Mutating a helical minibinder against a KH-like RNA-binding domain-containing protein

The target, a KH-like RNA-binding domain-containing protein from placental mammals: MSTLGKKAWWTLPANFHSPLVFYMEEDQEKHIFGHGDTYLHCIELHSHILIQLEPWFTATGQTQVTVVGPQRARQWLLAMIQSVGSQNSYYKSQGLEMLKNVRSQPLTSGDLAGNTMVEPDTGHQNE

The starting binder, 65 residues long: PPPPSTPREAMRAVLYPMWDAVLEQLRETLREIDAGGERQGPPALRREQRRLLTELLGLQERIFQ

Modelled complex:
């Protein structure tokens, strides 16, 4: 089976060497990962990464998020989180769809390659 | 006379083998979950995975910052 499939992401040590670090507000963290981290494990499994959450990391109560895994998977998660938090309704709608999908089913190679993100509209219509 | 190590160099020489060992244990938890049919695995295994990830990232910060 391993000869017919791709190696699992965690068989490559390089996927642990470049963690992605960013910060989330507590209510955004609970929206994405659920109260009591209800969705954390399924999001990790489905997006092919591992996630560390450190609540109350900053003086203002933000959670530090640290992600290991393949670069495209790490970037996909960040893009999803940024899109869910966007003030732009187009990107917010994309982000909510990404979140719904990753909670319910594994991301495919096509999901990770495409991201479905488009270049931002620069915010000319937004403030 | 032994060369002085910076605190970072001395720390890295001790910590990198620990980081490697923790990484291997973490990879074993992932292997066990994968072998279990791509479900999240039993709660005890997931708690151990959380602990190992926390330890790995803590060591990595001390080594590779």

The site on the target combined helical residues, including W10, F16, H41 and E44, with strand residues such as P19, L50 and Q52, and H17 in a loop. The binder covered it with two helices and their connecting loop. Nothing here was measured: every structure and outcome was computed. Each mutant was made from, and compared with, the best design so far, called the template. Below, target residues are labelled as such, and all others belong to the binder.

T54L, in helix 2, rendered the binder far less sticky toward the target in the prediction. T54 had hydrogen-bonded to target Q52, which leucine's hydrocarbon side chain cannot do. The mutant could not be placed reliably on the target, so blaming the lost bond or the added bulk is an inference. T54 was kept.

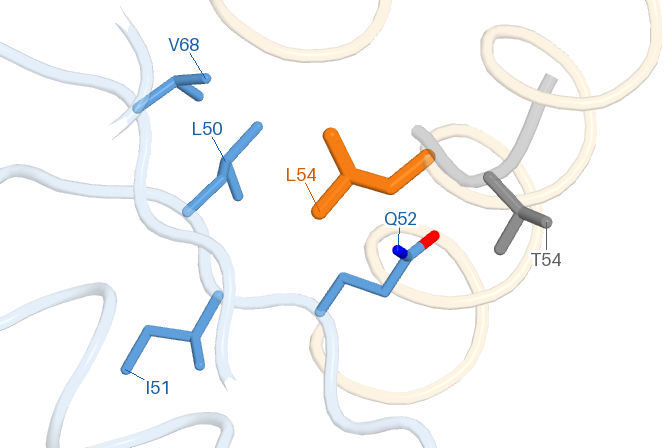
T54L is overlaid on the template's pose near target L50, I51, Q52 and V68, with the old side chain gray, the new one orange and target residues blue. These views use one predicted model apiece and draw its polar contacts as dashes; the text follows the consensus of the predictions, so the two can differ.

With Q60T, also in helix 2, the binder was predicted to grip the target much worse. Q60 had hydrogen-bonded to the backbone of target F16 and H17. Threonine is polar too, but probably too short to reach, and the mutant's position was uncertain. Q60 stayed.

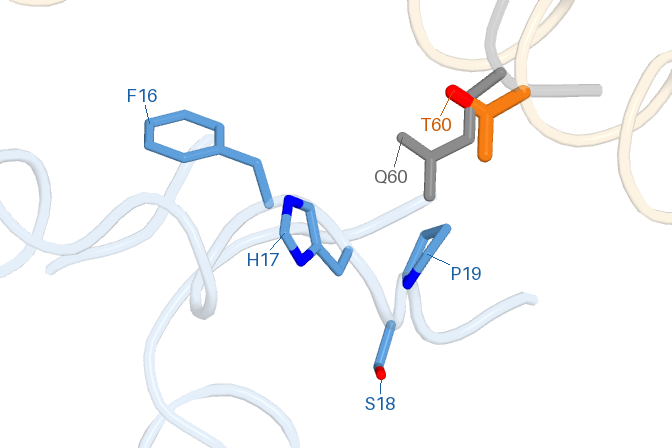
Q60T is overlaid on the template's pose beside target F16, H17, S18 and P19.

W19M, in helix 1, sharply reduced predicted target engagement. W19 had rested against target H17, whereas methionine yielded no dependable complex. A slim, flexible chain may be a poor substitute for tryptophan's broad ring, and the template kept W19.

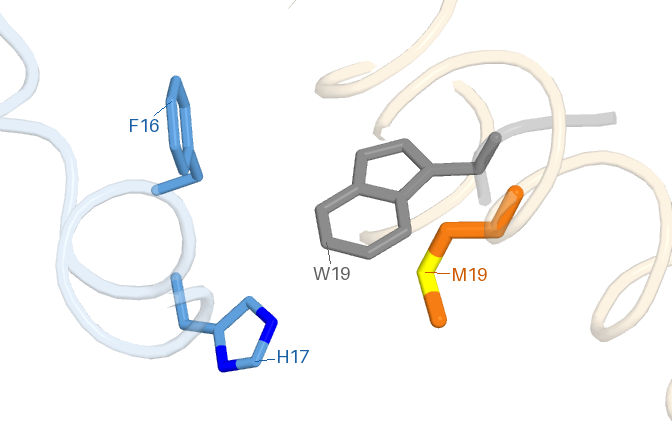
W19M is shown with target F16 and H17.

The R31F mutant was computed to perform on par with the template. R31, in helix 1, had leaned on target W10, while phenylalanine only grazed it. That contact apparently mattered little, and the mutation was not adopted.

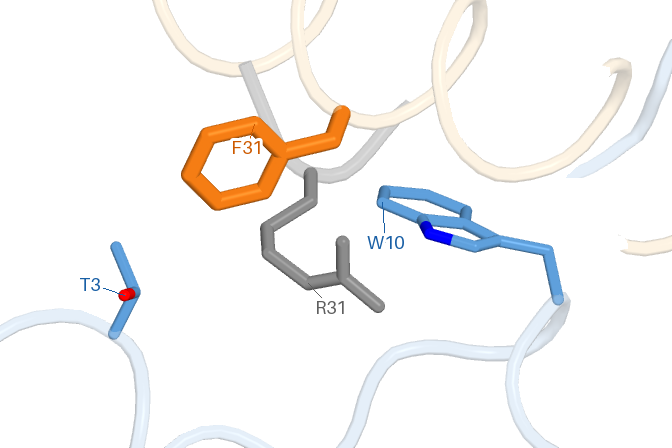
R31F is shown with target T3 and W10.

L53V made the modelled binder much less sticky. L53, in helix 2, had nestled against target L50 and Q52. Valine is also hydrophobic, but it is shorter and less suited to helices, either of which might explain why no convincing binding arrangement emerged. Leucine remained.

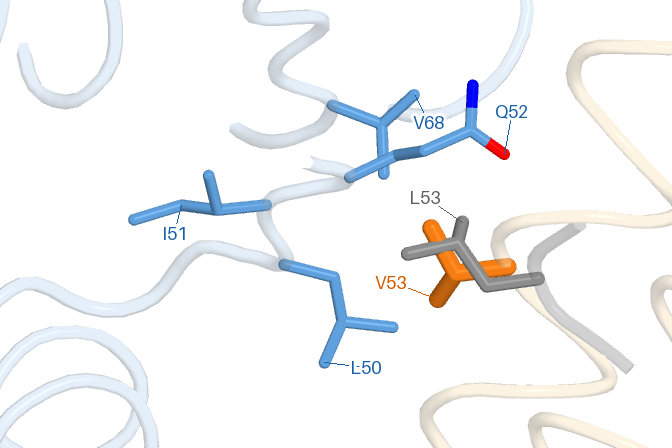
L53V is overlaid on the template's pose near target L50, I51, Q52 and V68.

With L57K, the expected grip was far weaker. L57, in helix 2, had covered target P19, Q52 and T66, while the mutant's contacts could not be trusted. Lysine presumably brought a charge to a spot where shedding water would be costly. The template was unchanged.

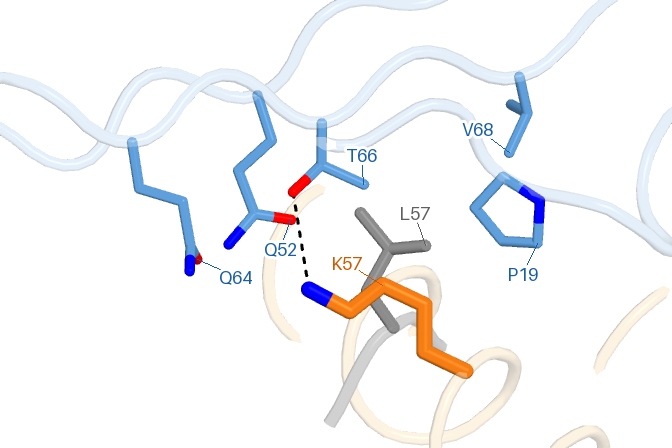
L57K is shown with target P19, Q52, Q64, T66 and V68.

Predicted engagement fell steeply with R39A, in the connecting loop. R39 had only brushed target L45, yet the alanine mutant had no reliable placement. The contacts do not explain so large a loss. R39 was retained.

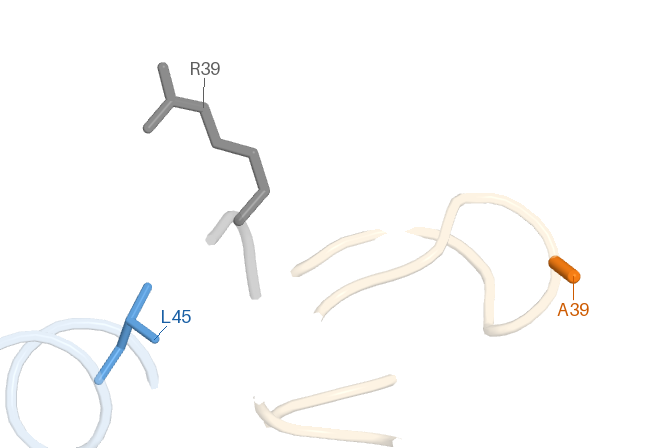
R39A is overlaid on the template's pose near target L45.

The R46P mutant performed far worse than the template in the computation. R46, in helix 2, had lain against target H41, hydrogen-bonded to it and formed a salt bridge with target E44. Proline can form neither bond and may also have disturbed the helix. No credible complex resulted, and R46 stayed.

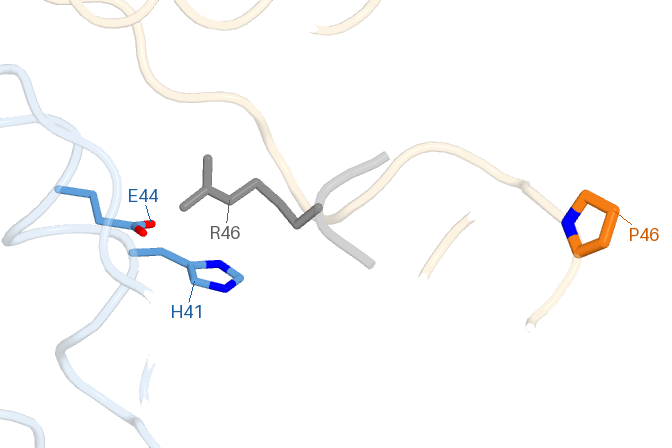
R46P is overlaid on the template's pose beside target H41 and E44.

Q40I, in the loop, was predicted to leave the binder far less sticky. Q40 had sat against target H41 and C42, but where the mutant would sit was unclear. Isoleucine is nonpolar and branches near the backbone, so it may have suited neither the local surface nor the loop's shape. It was discarded.

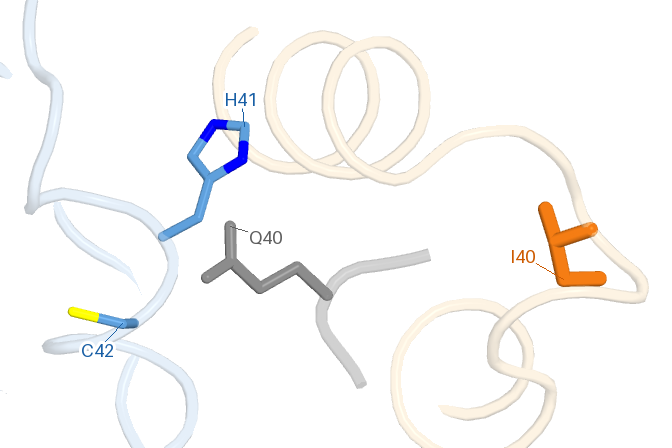
Q40I is overlaid on the template's pose beside target H41 and C42.

With Q60F, the modelled binder gripped much worse and found no well-defined position. Phenylalanine cannot reproduce glutamine's hydrogen bonds to the backbone of target F16 and H17. Together with Q60T, this suggested that the position needed both reach and a polar tip. The starting design remained the template.

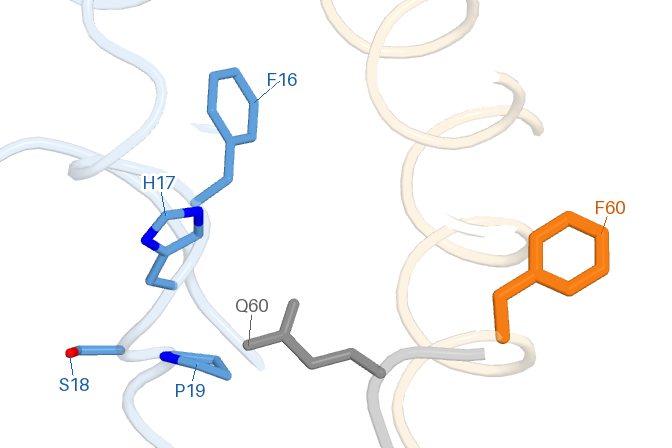
Q60F is overlaid on the template's pose beside target F16, H17, S18 and P19.

L23H, in helix 1, greatly improved predicted engagement. Leucine had touched target F16. Histidine kept that contact, extended to target P13 and hydrogen-bonded to the backbone of target W10. W19 also settled against target P13 and F16, and the backbone of R39 bonded to target H41. In exchange, L26 left target L50, R31 left target W10, and R27 lost its bond to that tryptophan's backbone. The gain could have come from histidine's hydrogen bond or from the fit of its flat ring. This mutant became the template.

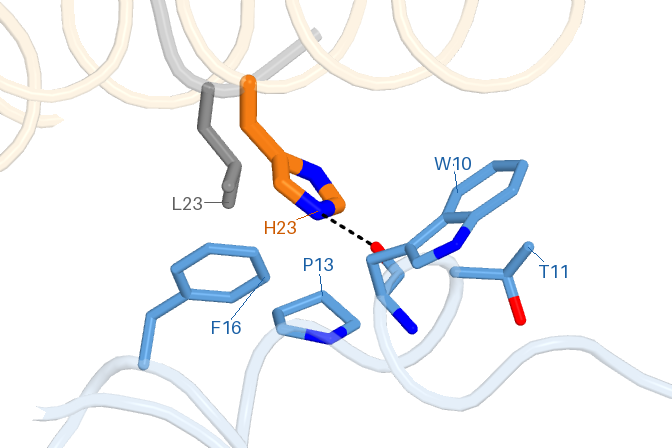
L23H is shown with target W10, T11, P13 and F16.

The R27V mutant was expected to perform about as well as the new template. Arginine and valine both rested on target W10 and T11 from helix 1, suggesting that the charge was dispensable. H23 additionally met target T11, and R31 returned to target W10, without a clear benefit. R27 was kept.

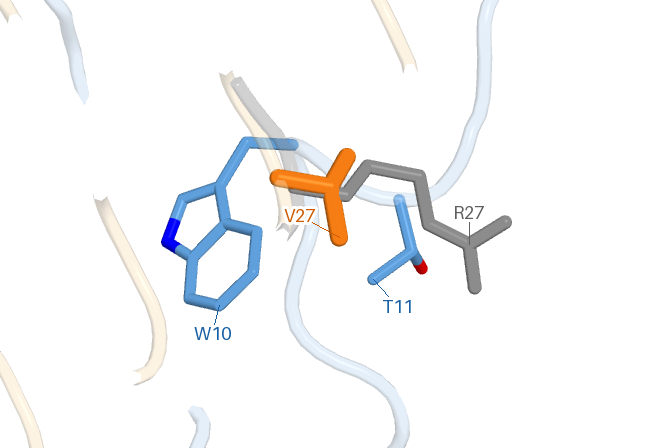
R27V is shown with target W10 and T11.

F64N, near the end of helix 2, rendered the binder stickier in the prediction. Phenylalanine had made no lasting contact, whereas asparagine hydrogen-bonded to the backbone of target H17. Nearby, Q60 lost its bond to the backbone of target F16 but bonded to that of target H17 and pressed against both residues. A small amide seemed well matched to this accessible stretch of backbone. F64N joined L23H in the template.

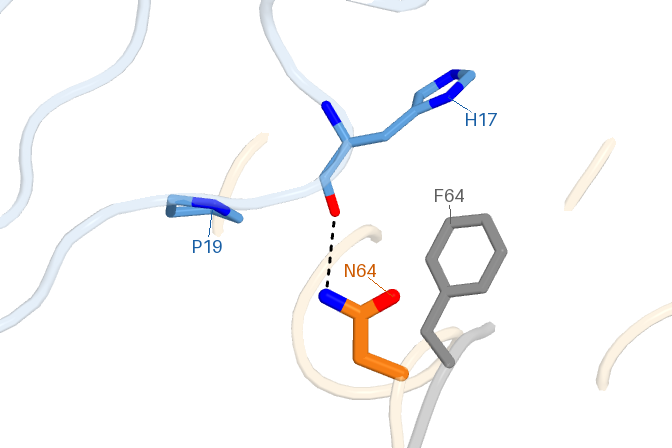
F64N is shown with target H17 and P19.

With H23F, the predicted grip was about the same. Phenylalanine preserved the packing against target P13 and F16 but gave up the bond to the backbone of target W10. Elsewhere, R31 and D34 gained contact with target W10, while Q60 drew away from target F16. Since the two rings fared alike and leucine had fared far worse than histidine, ring shape probably mattered more than the hydrogen bond. H23 stayed.

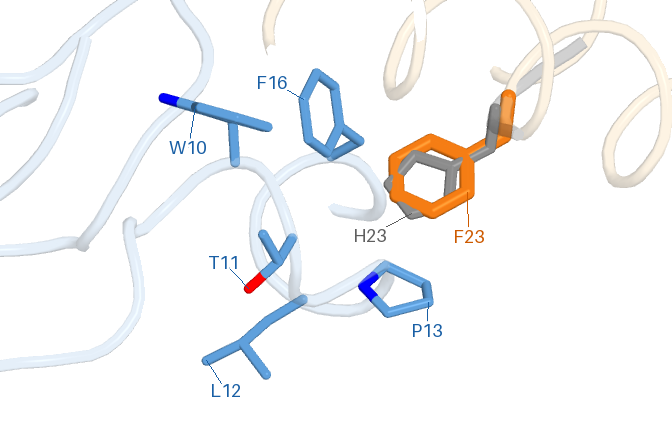
H23F is shown with target W10, T11, L12, P13 and F16.

E38D, in the loop, left computed engagement comparable to the template's. Glutamate had reached target L45, while the shorter aspartate kept the charge but had no consistent partner. The lost contact appeared to contribute little, and the mutation was not carried forward.

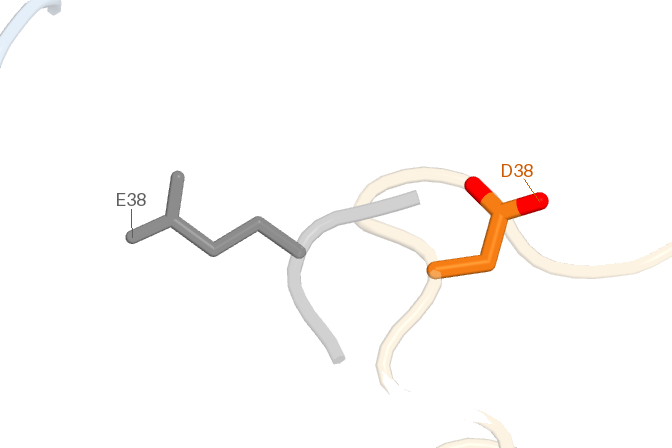
E38D is shown with the template overlaid on the mutant's pose and no target residue near enough to draw.

The I33R mutant, altered in helix 1, was predicted to perform on par with the template. Isoleucine had hardly reached target H41. Arginine lay against it, formed a salt bridge with target E44 and hydrogen-bonded to the backbone of target I49. L30 also gained contact with target W9 and F16, and R31 with target W10. However, R50 lost its own salt bridge to target E44, its packing against target L40 and its bond to the backbone of target I51. One arginine seemed to have displaced another, cancelling the gain. I33 was retained.

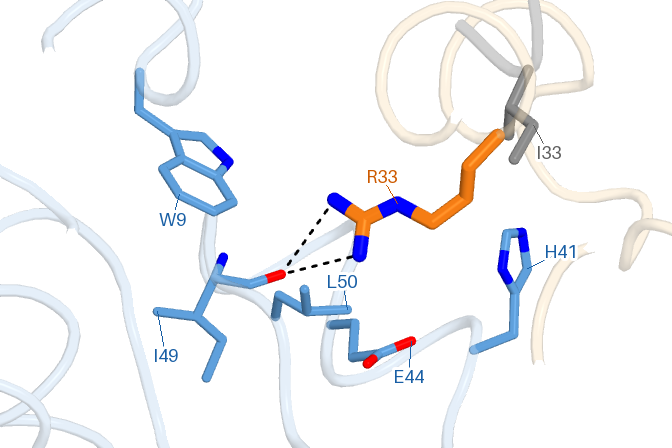
I33R is shown with target W9, H41, E44, I49 and L50.

The best design overall carried L23H and F64N. Its interface was modelled with confidence, and it was predicted to bind far better than the starting binder.

Its sequence: PPPPSTPREAMRAVLYPMWDAVHEQLRETLREIDAGGERQGPPALRREQRRLLTELLGLQERINQ

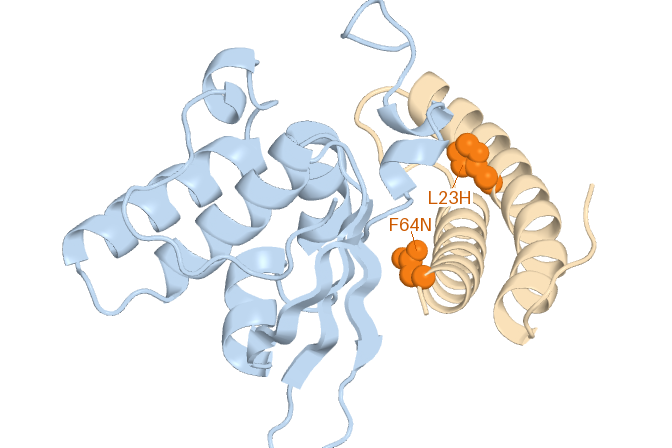
The whole final complex is shown with the target pale blue, the binder pale orange and the side chains from L23H and F64N as orange spheres.

On helix 1, the predictions favored rings against the target's P13, F16 and H17 patch: tryptophan at 19, and histidine or phenylalanine at 23. On helix 2, they favored leucines at 53 and 57 over the target's strands, threonine at 54 to pair with target Q52, and the amides of Q60 and N64 to bond with the backbone of target H17. Arginines at 46 and 50 complemented target E44, and the loop fared best with R39 and Q40 left in place.

The predictions argued against replacing hydrogen-bonding side chains at 54 or 60 with nonpolar ones, shortening 53 or 60, and putting lysine at 57 or proline at 46. The substitutions tried at 27, 31, 33 and 38 made little difference. As position 33 illustrated, a new contact is best judged together with whatever its neighbors give up.